The target is a short-chain dehydrogenase from Thermoproteaceae.

Target sequence: MGRVALVTGASSGLGKGLARELAVKGYDLVLVGRRREALEELAGELKGKYNVDAWAIDQDLSDLGKVSELVGKVKNLGVKVNVLVNNAGMGIYGPLSELNETDIVRVVNLNYIAPILLIKGFLGDLAGERGCVVNVTSLAAHIPVPWFGIYTSTKAALANITDALRIELKPLGIRVIGVYPGYMRTNFHNNTIVSSTALRARGSPMGPVMGIL

Starting nanobody binder (both chains numbered sequentially): EVQLQASGGGLVQAGGSLRLSCAASGRTGSLFVYAWFRQAPGKEREFVTAILWFDGSTSYTDSVKGRFTISRDNAKNTVYLEMNSLKPEDTAVYYCATATVVPFDGIDAPEAYEYWGQGTQVTVSS

Backbone model:
Amino acid sequence: MGRVALVTGASSGLGKGLARELAVKGYDLVLVGRRREALEELAGELKGKYNVDAWAIDQDLSDLGKVSELVGKVKNLGVKVNVLVNNAGMGIYGPLSELNETDIVRVVNLNYIAPILLIKGFLGDLAGERGCVVNVTSLAAHIPVPWFGIYTSTKAALANITDALRIELKPLGIRVIGVYPGYMRTNFHNNTIVSSTALRARGSPMGPVMGIL
Amino acid sequence: EVQLQASGGGLVQAGGSLRLSCAASGRTGSLFVYAWFRQAPGKEREFVTAILWFDGSTSYTDSVKGRFTISRDNAKNTVYLEMNSLKPEDTAVYYCATATVVPFDGIDAPEAYEYWGQGTQVTVSS
Repeated sequence: MGRVALVTGASSGLGKGLARELAVKGYDLVLVGRRREALEELAGELKGKYNVDAWAIDQDLSDLGKVSELVGKVKNLGVKVNVLVNNAGMGIYGPLSELNETDIVRVVNLNYIAPILLIKGFLGDLAGERGCVVNVTSLAAHIPVPWFGIYTSTKAALANITDALRIELKPLGIRVIGVYPGYMRTNFHNNTIVSSTALRARGSPMGPVMGIL
Repeated sequence: EVQLQASGGGLVQAGGSLRLSCAASGRTGSLFVYAWFRQAPGKEREFVTAILWFDGSTSYTDSVKGRFTISRDNAKNTVYLEMNSLKPEDTAVYYCATATVVPFDGIDAPEAYEYWGQGTQVTVSS
């Protein structure tokens, strides 16, 4: 049994790319997202190309009861999570007076609370063999923009707790890493600033992380 | 309420170009993302491209990368799809769609989108 990486938001974009890079490094993958068919397609690709195990679990992590269900489902696979990639995210934009209260809650749950609950739920697995948590944040976390404040606040909160947990969890042998996908002018997944070029000069968003792992 | 009006379709020879427009009206101030989907006869609606309204970030399905470009005009509340090097397999009804809230790993899923325009037909002859 190889080391296992769990990736949220895995069905497209950055999460899909991170899952592939982890498979190249020989990690078995737990792929989490909302679109079962896309996750199963990716799982098949990873198994076929990289000779790793891969599991697809469709789960809506904006619903916090589903977060605890996910932890249970992963434990029932009989695997130990060595790397937890909190990449799932949800954007919201508009005047506060027009935003749906349920959507505000879902964005906070998905972007901020679910990562924390997943770290907590896998804490035992992550301790021990030098486990790693990767929280995908955003450079927008530091920019207050009218009508975008809910989203940017959740990413600022995630960045802050990432820094706090890095200190708190270090004695347990757990590394905690914040990833700030590149320049906001481009797509969140493979922007050219991120660029992939700057990241390819230093590696992908996971490059520094993969060196530690 | 948001209304989307897609236009600009037509008949074009393979290798040709078209520009589609999607004009948004109504309560457009809280729209996070615009996307184009397409549906060929007998097939399911498939993702083509999306643009995030806030920062202009884009995403494309692989079969159109390098040929199609999505762009926006904030003053007109309009999204464009420039389609170049068109192929017969690009023949479809093209739909624009938008939403206030979207999961980033579901941008290519039709169920993530709240409002849909009427389609515009693109036909590429060989």

Every structure and binding outcome here was computed, and none was measured.

The first design introduced Ala112Glu into the binder's CDR3. The starting binder had no reliable modelled pose, so no contacts could be assigned to the alanine. After the mutation, the binder showed a gain in predicted affinity and became the baseline. Glu112 formed a salt bridge with the target's Arg34, a charge pairing that probably helped to fix the loop in place.

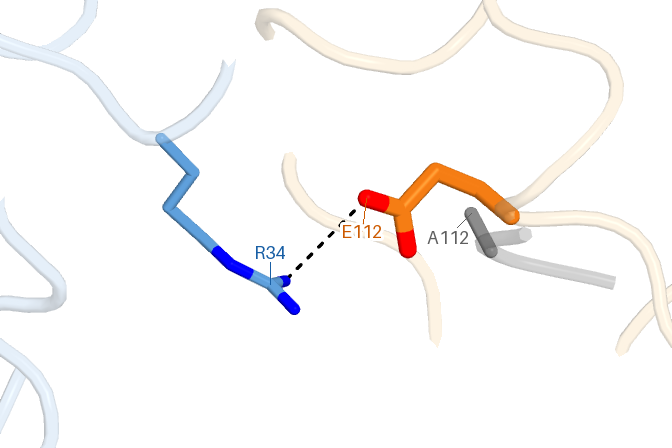
Ala112Glu beside the target's Arg34, with the old side chain gray, the new one orange and target residues blue. Here and below, any dashes link polar atoms that lie close in one sampled model; some don't hold up in repeat predictions, and the text doesn't count them.

Next came Asp105Asn, also in CDR3. The aspartate lay against the target's Gly9 and Ser11 and hydrogen-bonded to both the side chain and backbone of Ser11, while its own backbone bonded to Ser12 and Arg35. The computed outcome was strongly negative for binding, and the mutation was dropped. No dependable pose remained. Asparagine is nearly the same size but neutral, which suggests that this target loop needed a charged hydrogen-bond acceptor.

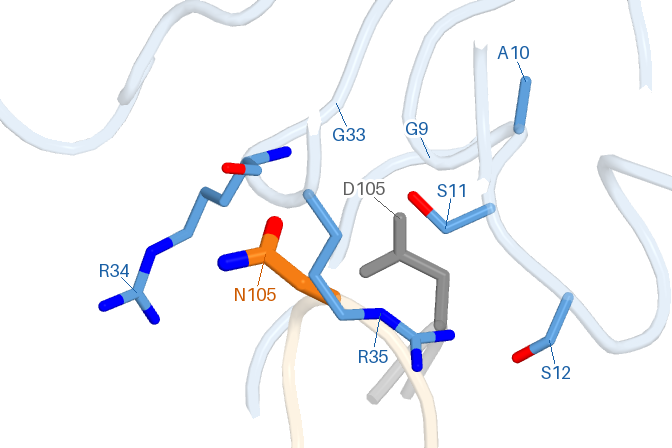
Asp105Asn laid onto the earlier design's pose, near target residues Gly9 to Ser12 and Arg35.

Asp105Glu + Ala109Ser changed the same aspartate along with a CDR3 alanine that rested on the target's Arg35. Predicted binding deteriorated, and the baseline stood. Glu105 still bonded to Ser11 and reached Gly33 and the Arg34 backbone, but lost the bonds to the Ser11 backbone and Arg35. Ser109 hydrogen-bonded to Arg35, while the binder's Asp108 let go of Ser12. The longer acid may have shifted the network, although the two mutations could not be judged separately.

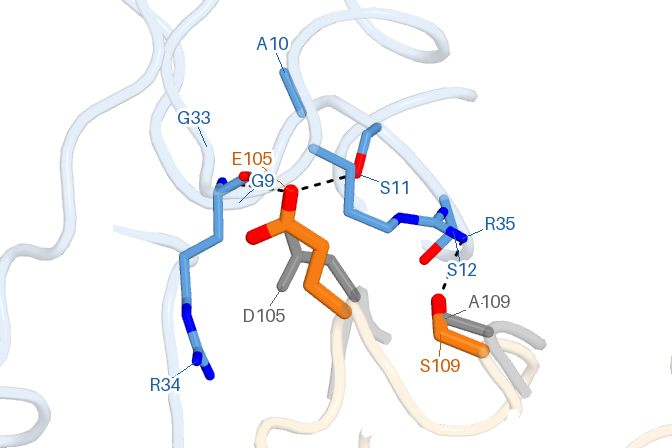
Asp105Glu + Ala109Ser with target residues Gly9 to Ser12 and Gly33 to Arg35.

Thr100Phe replaced a CDR3 threonine that only grazed the target's Gly91, Ile92 and Tyr93. Introducing it lowered the predicted affinity, and it was discarded. The binder no longer settled into a reliable pose. A phenyl ring may have been too bulky here, since light contact need not mean spare room.

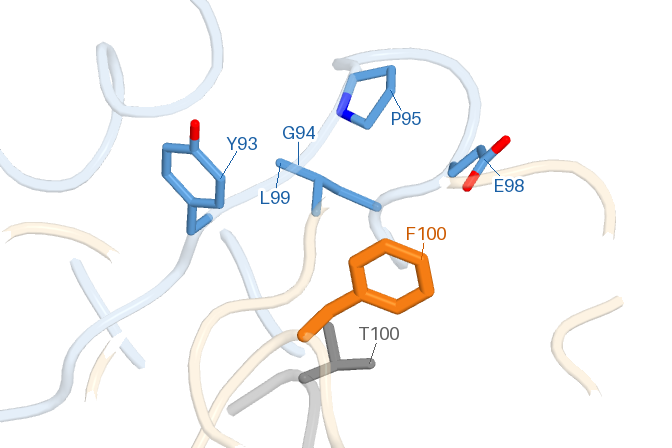
Thr100Phe near the target's Tyr93, Gly94, Pro95 and Glu98.

The following design carried Phe32Asn + Val102Trp + Asp105Gln. Phe32, in CDR1, packed against the target's Gly91, Tyr93 and Phe148; Val102 shared a backbone hydrogen bond with Gly91; and Asp105 held the Ser11 loop. With these included, the binder was predicted to fall far short of the baseline, and all were dropped. No credible pose emerged. Losing the charge at 105 might alone have sufficed, leaving the other mutations hard to judge.

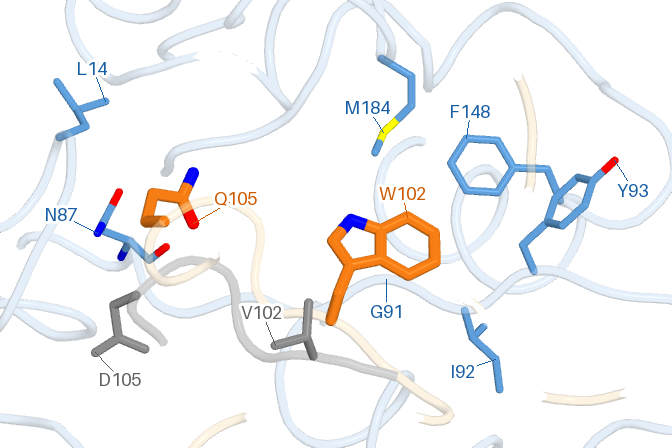
Val102Trp and Asp105Gln with target residues including Leu14, Asn87, Gly91 and Tyr93.

Ser30Thr + Ala109Leu enlarged two small residues. Ser30, in CDR1, brushed the target's Tyr93, Gly94, Pro95 and Glu98, and Ala109 lay on Arg35. The pair brought a loss in predicted affinity and was not kept. The pose became uncertain, so no contacts explained the result, though crowding at either site was plausible.

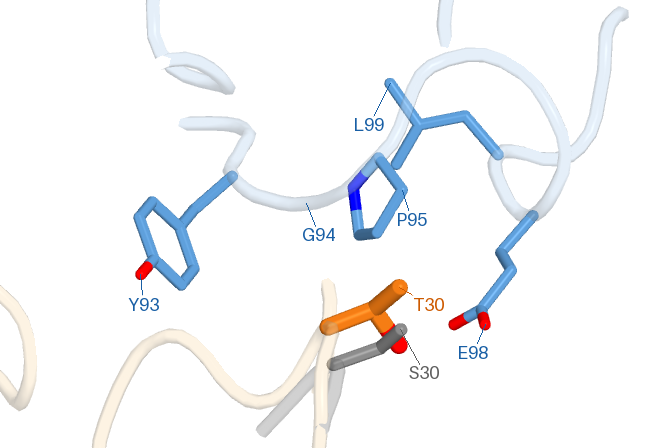
Ser30Thr near the target's Tyr93, Gly94, Pro95 and Glu98.

Pro103Trp altered a CDR3 proline whose only packing partner was the target's Met90. The computed outcome was positive for binding, and this design became the baseline. Trp103 retained Met90 and extended to Arg34, Asp60, Ser62 and Leu110. The broad indole ring probably filled space that proline had left empty, and it suited a site with both greasy and polar walls.

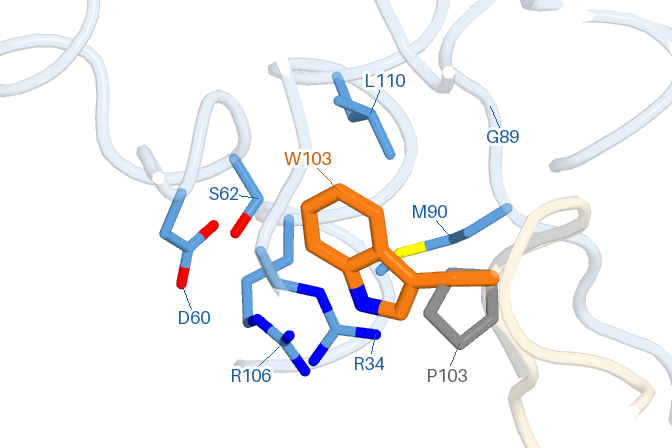
Pro103Trp among the target's Arg34, Asp60, Ser62, Met90 and Leu110.

Gly106Ala added a methyl group to a CDR3 residue in faint contact with the target's Ser12 and Arg35. Predicted binding remained comparable, so glycine stayed. Ala106 packed against Arg35, but this small contact with a flexible side chain apparently added little.

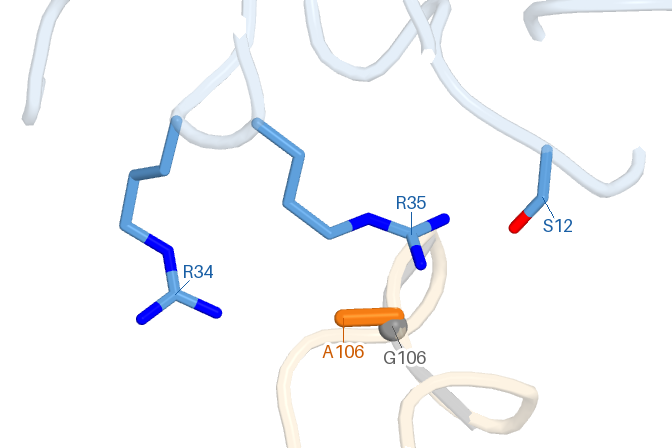
Gly106Ala beside the target's Ser12, Arg34 and Arg35.

Asp55Phe changed a CDR2 residue that had no lasting contact with the target. Introducing it left the predicted affinity about level, and the baseline was unchanged. Phe55 packed against the target's Ala140 and Phe148, while the binder's Arg27 lost its packing on Glu98. The gain and the loss may have offset each other.

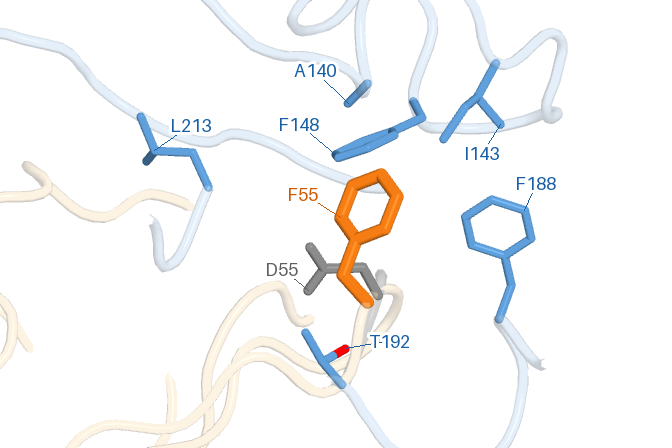
Asp55Phe with target residues including Ala140, Ile143, Phe148 and Phe188.

Asp108Gly removed a CDR3 side chain that hydrogen-bonded to the target's Ser12 and formed a salt bridge with Arg35. The binder was predicted to underperform the baseline, so the aspartate was retained. Gly108 made no persistent contact, and the binder's Arg27 also lost its packing and salt bridge with the target's Glu98. The acid at 108 therefore seemed to be a real anchor, although glycine's flexibility may also have loosened the loop.

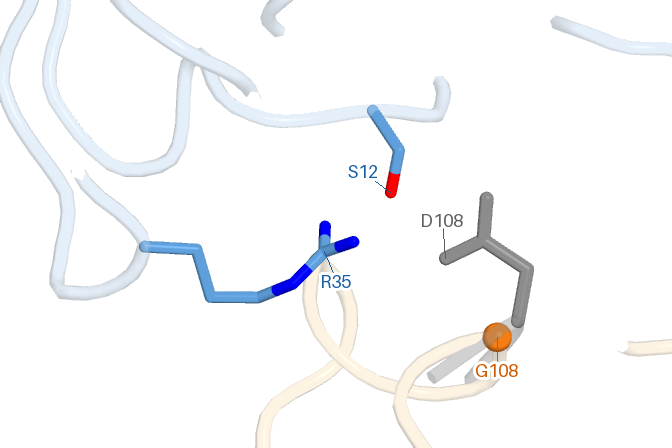
Asp108Gly beside the target's Ser12 and Arg35.

Thr100Ser returned to the threonine at the fringe of the target's Gly91, Ile92 and Tyr93. After the mutation, predicted affinity was on a par with the baseline, which stayed in place. Serine skimmed the same residues. Set beside the phenylalanine result, this suggested that a small side chain fitted here and that threonine's methyl group mattered little.

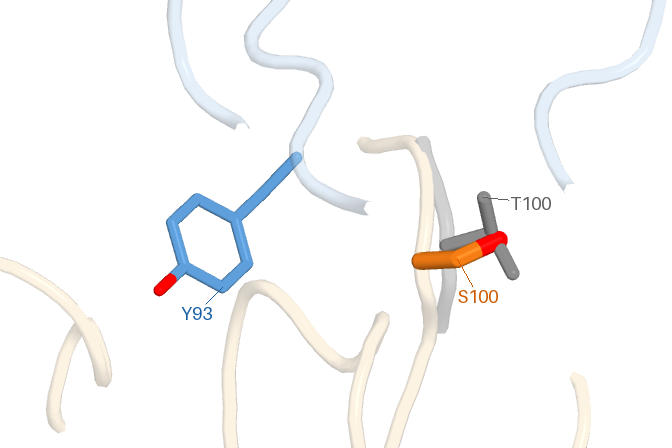
Thr100Ser next to the target's Tyr93.

Phe32Lys + Thr100Asn + Asp108Ser came next. Phe32 was then packed against the target's Gly91, Ile92, Tyr93 and Phe148, Thr100 lay lightly alongside, and Asp108 held Ser12 and Arg35. The computed effect on binding was heavily negative, and the design was set aside. It had no trustworthy pose. Placing a charge on a hydrophobic patch and removing a salt bridge were both likely costs, but their shares could not be separated.

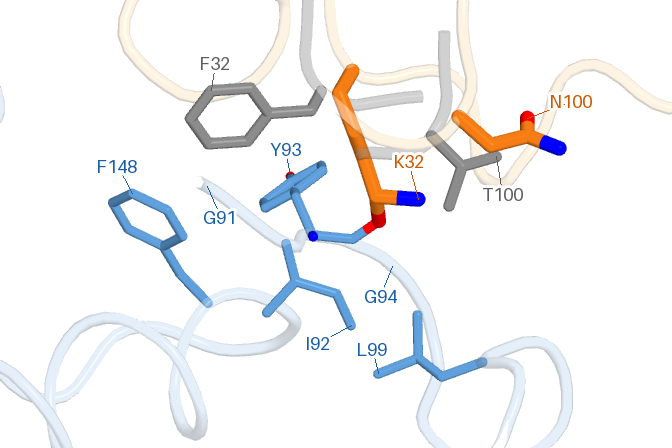
Phe32Lys and Thr100Asn near the target's Gly91, Ile92, Tyr93 and Phe148.

Phe54Pro + Asp55Phe + Ser57Pro reworked CDR2. Phe54 lay against the target's Tyr93 and Phe148, whereas Asp55 and Ser57 had no regular partners. Predicted binding improved, and all three mutations entered the baseline. Pro54 kept the old ring's partners, Phe55 packed against Ala140, Val145 and Phe148, and Pro57 stayed clear of the target. The binder's Trp53 gained a hydrogen bond to Tyr93, and its Phe32 lost touch with Ile92. Since Asp55Phe alone had been neutral, the prolines may have shaped or stiffened the loop so that the new ring sat better on this hydrophobic surface.

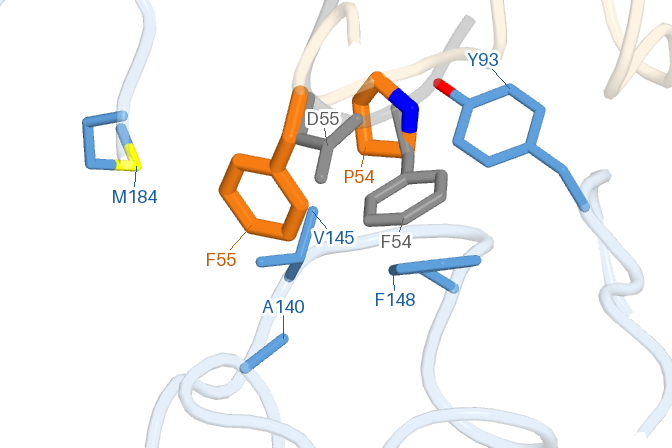
Phe54Pro and Asp55Phe with the target's Tyr93, Ala140, Val145 and Phe148.

Asp105Tyr put an aromatic ring in place of the acid bonded to the target's Ser11 loop. Introducing it sharply lowered the predicted affinity, and it was rejected. No convincing pose was found. Tyrosine has neither aspartate's charge nor its short reach, and the results at this position together suggested that both were needed.

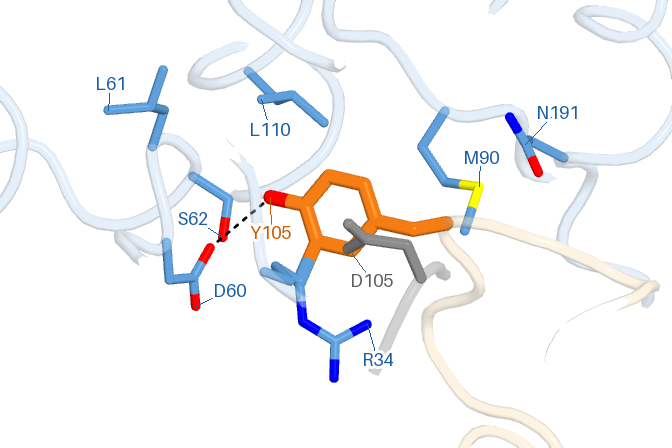
Asp105Tyr with target residues including Arg34, Asp60, Met90 and Leu110.

Val101Ile lengthened a CDR3 side chain that packed against the target's Met90, Ile92 and Asp103. With it, the binder was expected to track the baseline closely, and valine was kept. Ile101 preserved those contacts and also reached the target's Val107. The site apparently accepted either branched hydrophobic residue without rewarding the extra carbon.

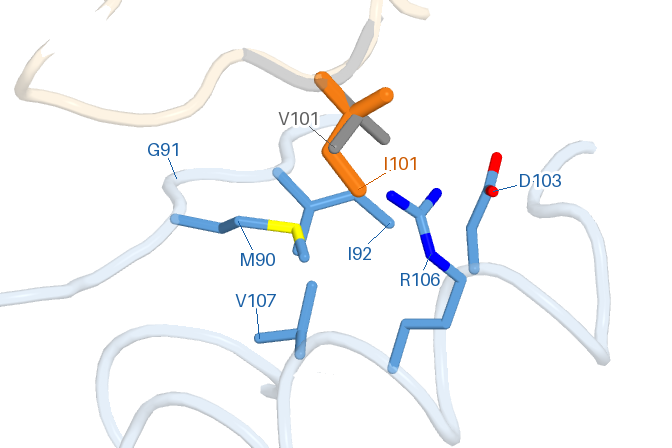
Val101Ile among the target's Met90, Ile92, Asp103 and Val107.

Gly29Ser + Phe32Val changed CDR1. Gly29 made only glancing contact with the target's Tyr93, Gly94 and Pro95, and Phe32 packed against Gly91, Tyr93 and Phe148. The binder gained predicted affinity, and this became the baseline. Ser29 packed against Pro95 and Trp147 and hydrogen-bonded to Glu98, while Val32 sat on Ile92 and Tyr93. The binder's Val102 gained packing on Gly91, although Trp53 lost its bond to Tyr93 and Phe55 left Ala140. A new hydroxyl and a more compact hydrophobic residue may have seated the loop more snugly, but neither was tested alone.

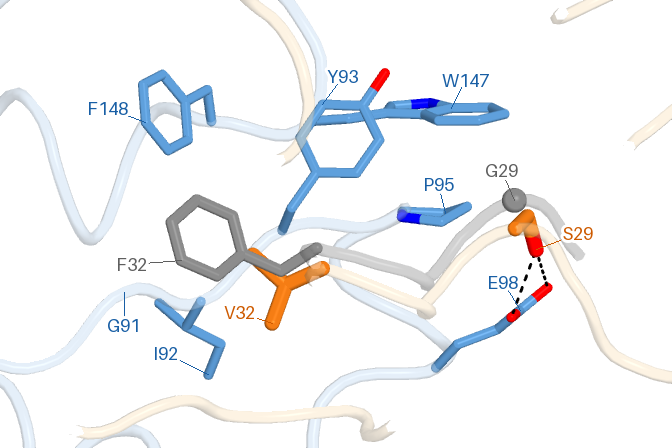
Gly29Ser + Phe32Val with the target's Ile92, Tyr93, Pro95, Glu98 and Trp147.

Ser29Phe + Trp103Glu replaced the serine bonded to the target's Glu98 and the tryptophan lodged among Arg34, Asp60, Ser62, Met90 and Leu110. The computed outcome was negative for binding, and neither mutation was kept. Phe29 still touched Pro95 and Trp147 but could not bond to Glu98. Glu103 formed a salt bridge with Arg34 and retained Leu110, yet gave up Met90 and Ser62 and brought its charge close to Asp60. Elsewhere, the binder's Trp53 and Phe55 recovered their earlier contacts, while Val102 lost packing and the hold of Asp105 on Ser11 was rearranged. Lost contacts and charge repulsion probably outweighed the new bridge.

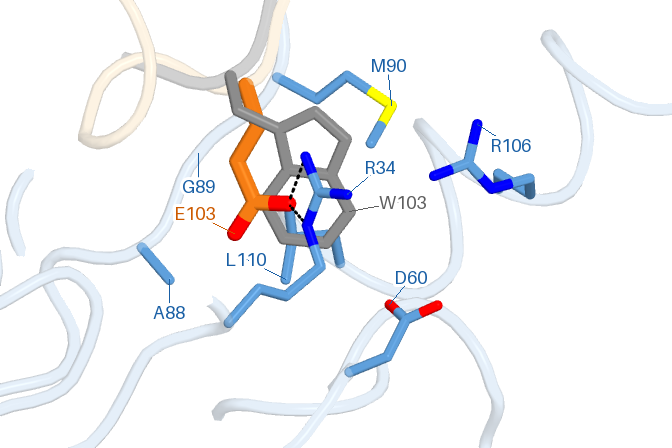
Trp103Glu among the target's Arg34, Asp60, Met90 and Leu110.

Phe55Val + Ala109Asp altered the CDR2 ring lying on the target's Val145 and Phe148 and the alanine against Arg35. Predicted binding deteriorated, and the baseline was retained. Val55 reached only Phe148, Asp109 packed against Arg35 without forming a salt bridge, and the binder's Val102 lost its packing on Gly91. Reduced hydrophobic coverage or a poorly paired charge could each have contributed.

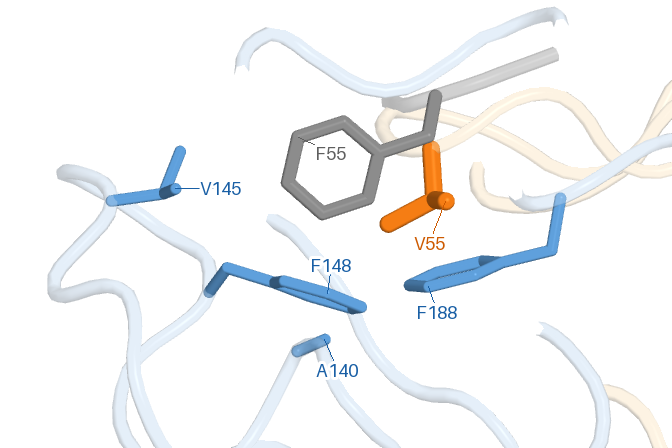
Phe55Val near the target's Ala140, Val145 and Phe148.

The best design overall carried Gly29Ser + Phe32Val + Phe54Pro + Asp55Phe + Ser57Pro + Pro103Trp + Ala112Glu. It was predicted to bind far better than the starting nanobody, with a well-defined modelled interface.

Final sequence: EVQLQASGGGLVQAGGSLRLSCAASGRTSSLVVYAWFRQAPGKEREFVTAILWPFGPTSYTDSVKGRFTISRDNAKNTVYLEMNSLKPEDTAVYYCATATVVWFDGIDAPEEYEYWGQGTQVTVSS

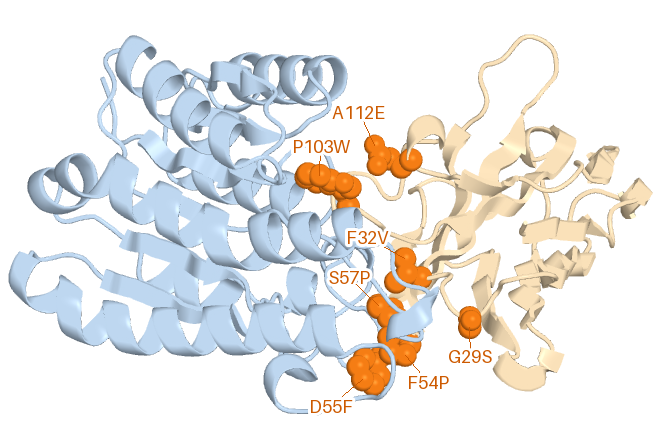
The whole final complex, with the target pale blue, the binder pale orange and the side chains that differ from the start as orange spheres.

Against this target, the predictions favored a CDR3 that combined precisely placed acids with a hydrophobic center. The binder needed aspartate at 105 for the target's Ser11 loop, and did best with Asp108 facing Ser12 and Arg35 and Glu112 facing Arg34. Position 103 favored a large aromatic residue between Arg34, Met90 and Leu110, and 101 accepted valine or isoleucine. The binder's Val102 and Phe104 made backbone hydrogen bonds to the target's Gly91 and Gly89, with Phe104 also packing against Met90 and Tyr151, though neither position was probed alone.

In the other loops, the favored combination was serine at binder positions 29 and 30 for the target's Glu98, a compact hydrophobic residue at 32 for Ile92 and Tyr93, and Trp53, Pro54 and Phe55 across Tyr93, Val145 and Phe148, supported perhaps by Pro57.

The predictions argued against replacing Asp105, even conservatively, removing the acid at 108, or putting a bulky ring at 100. On the weaker evidence of combined mutations, they also disfavored polar or charged residues at 32, an acid at 103 beside the target's Asp60, phenylalanine at 29, valine at 55, and departures from alanine at 109.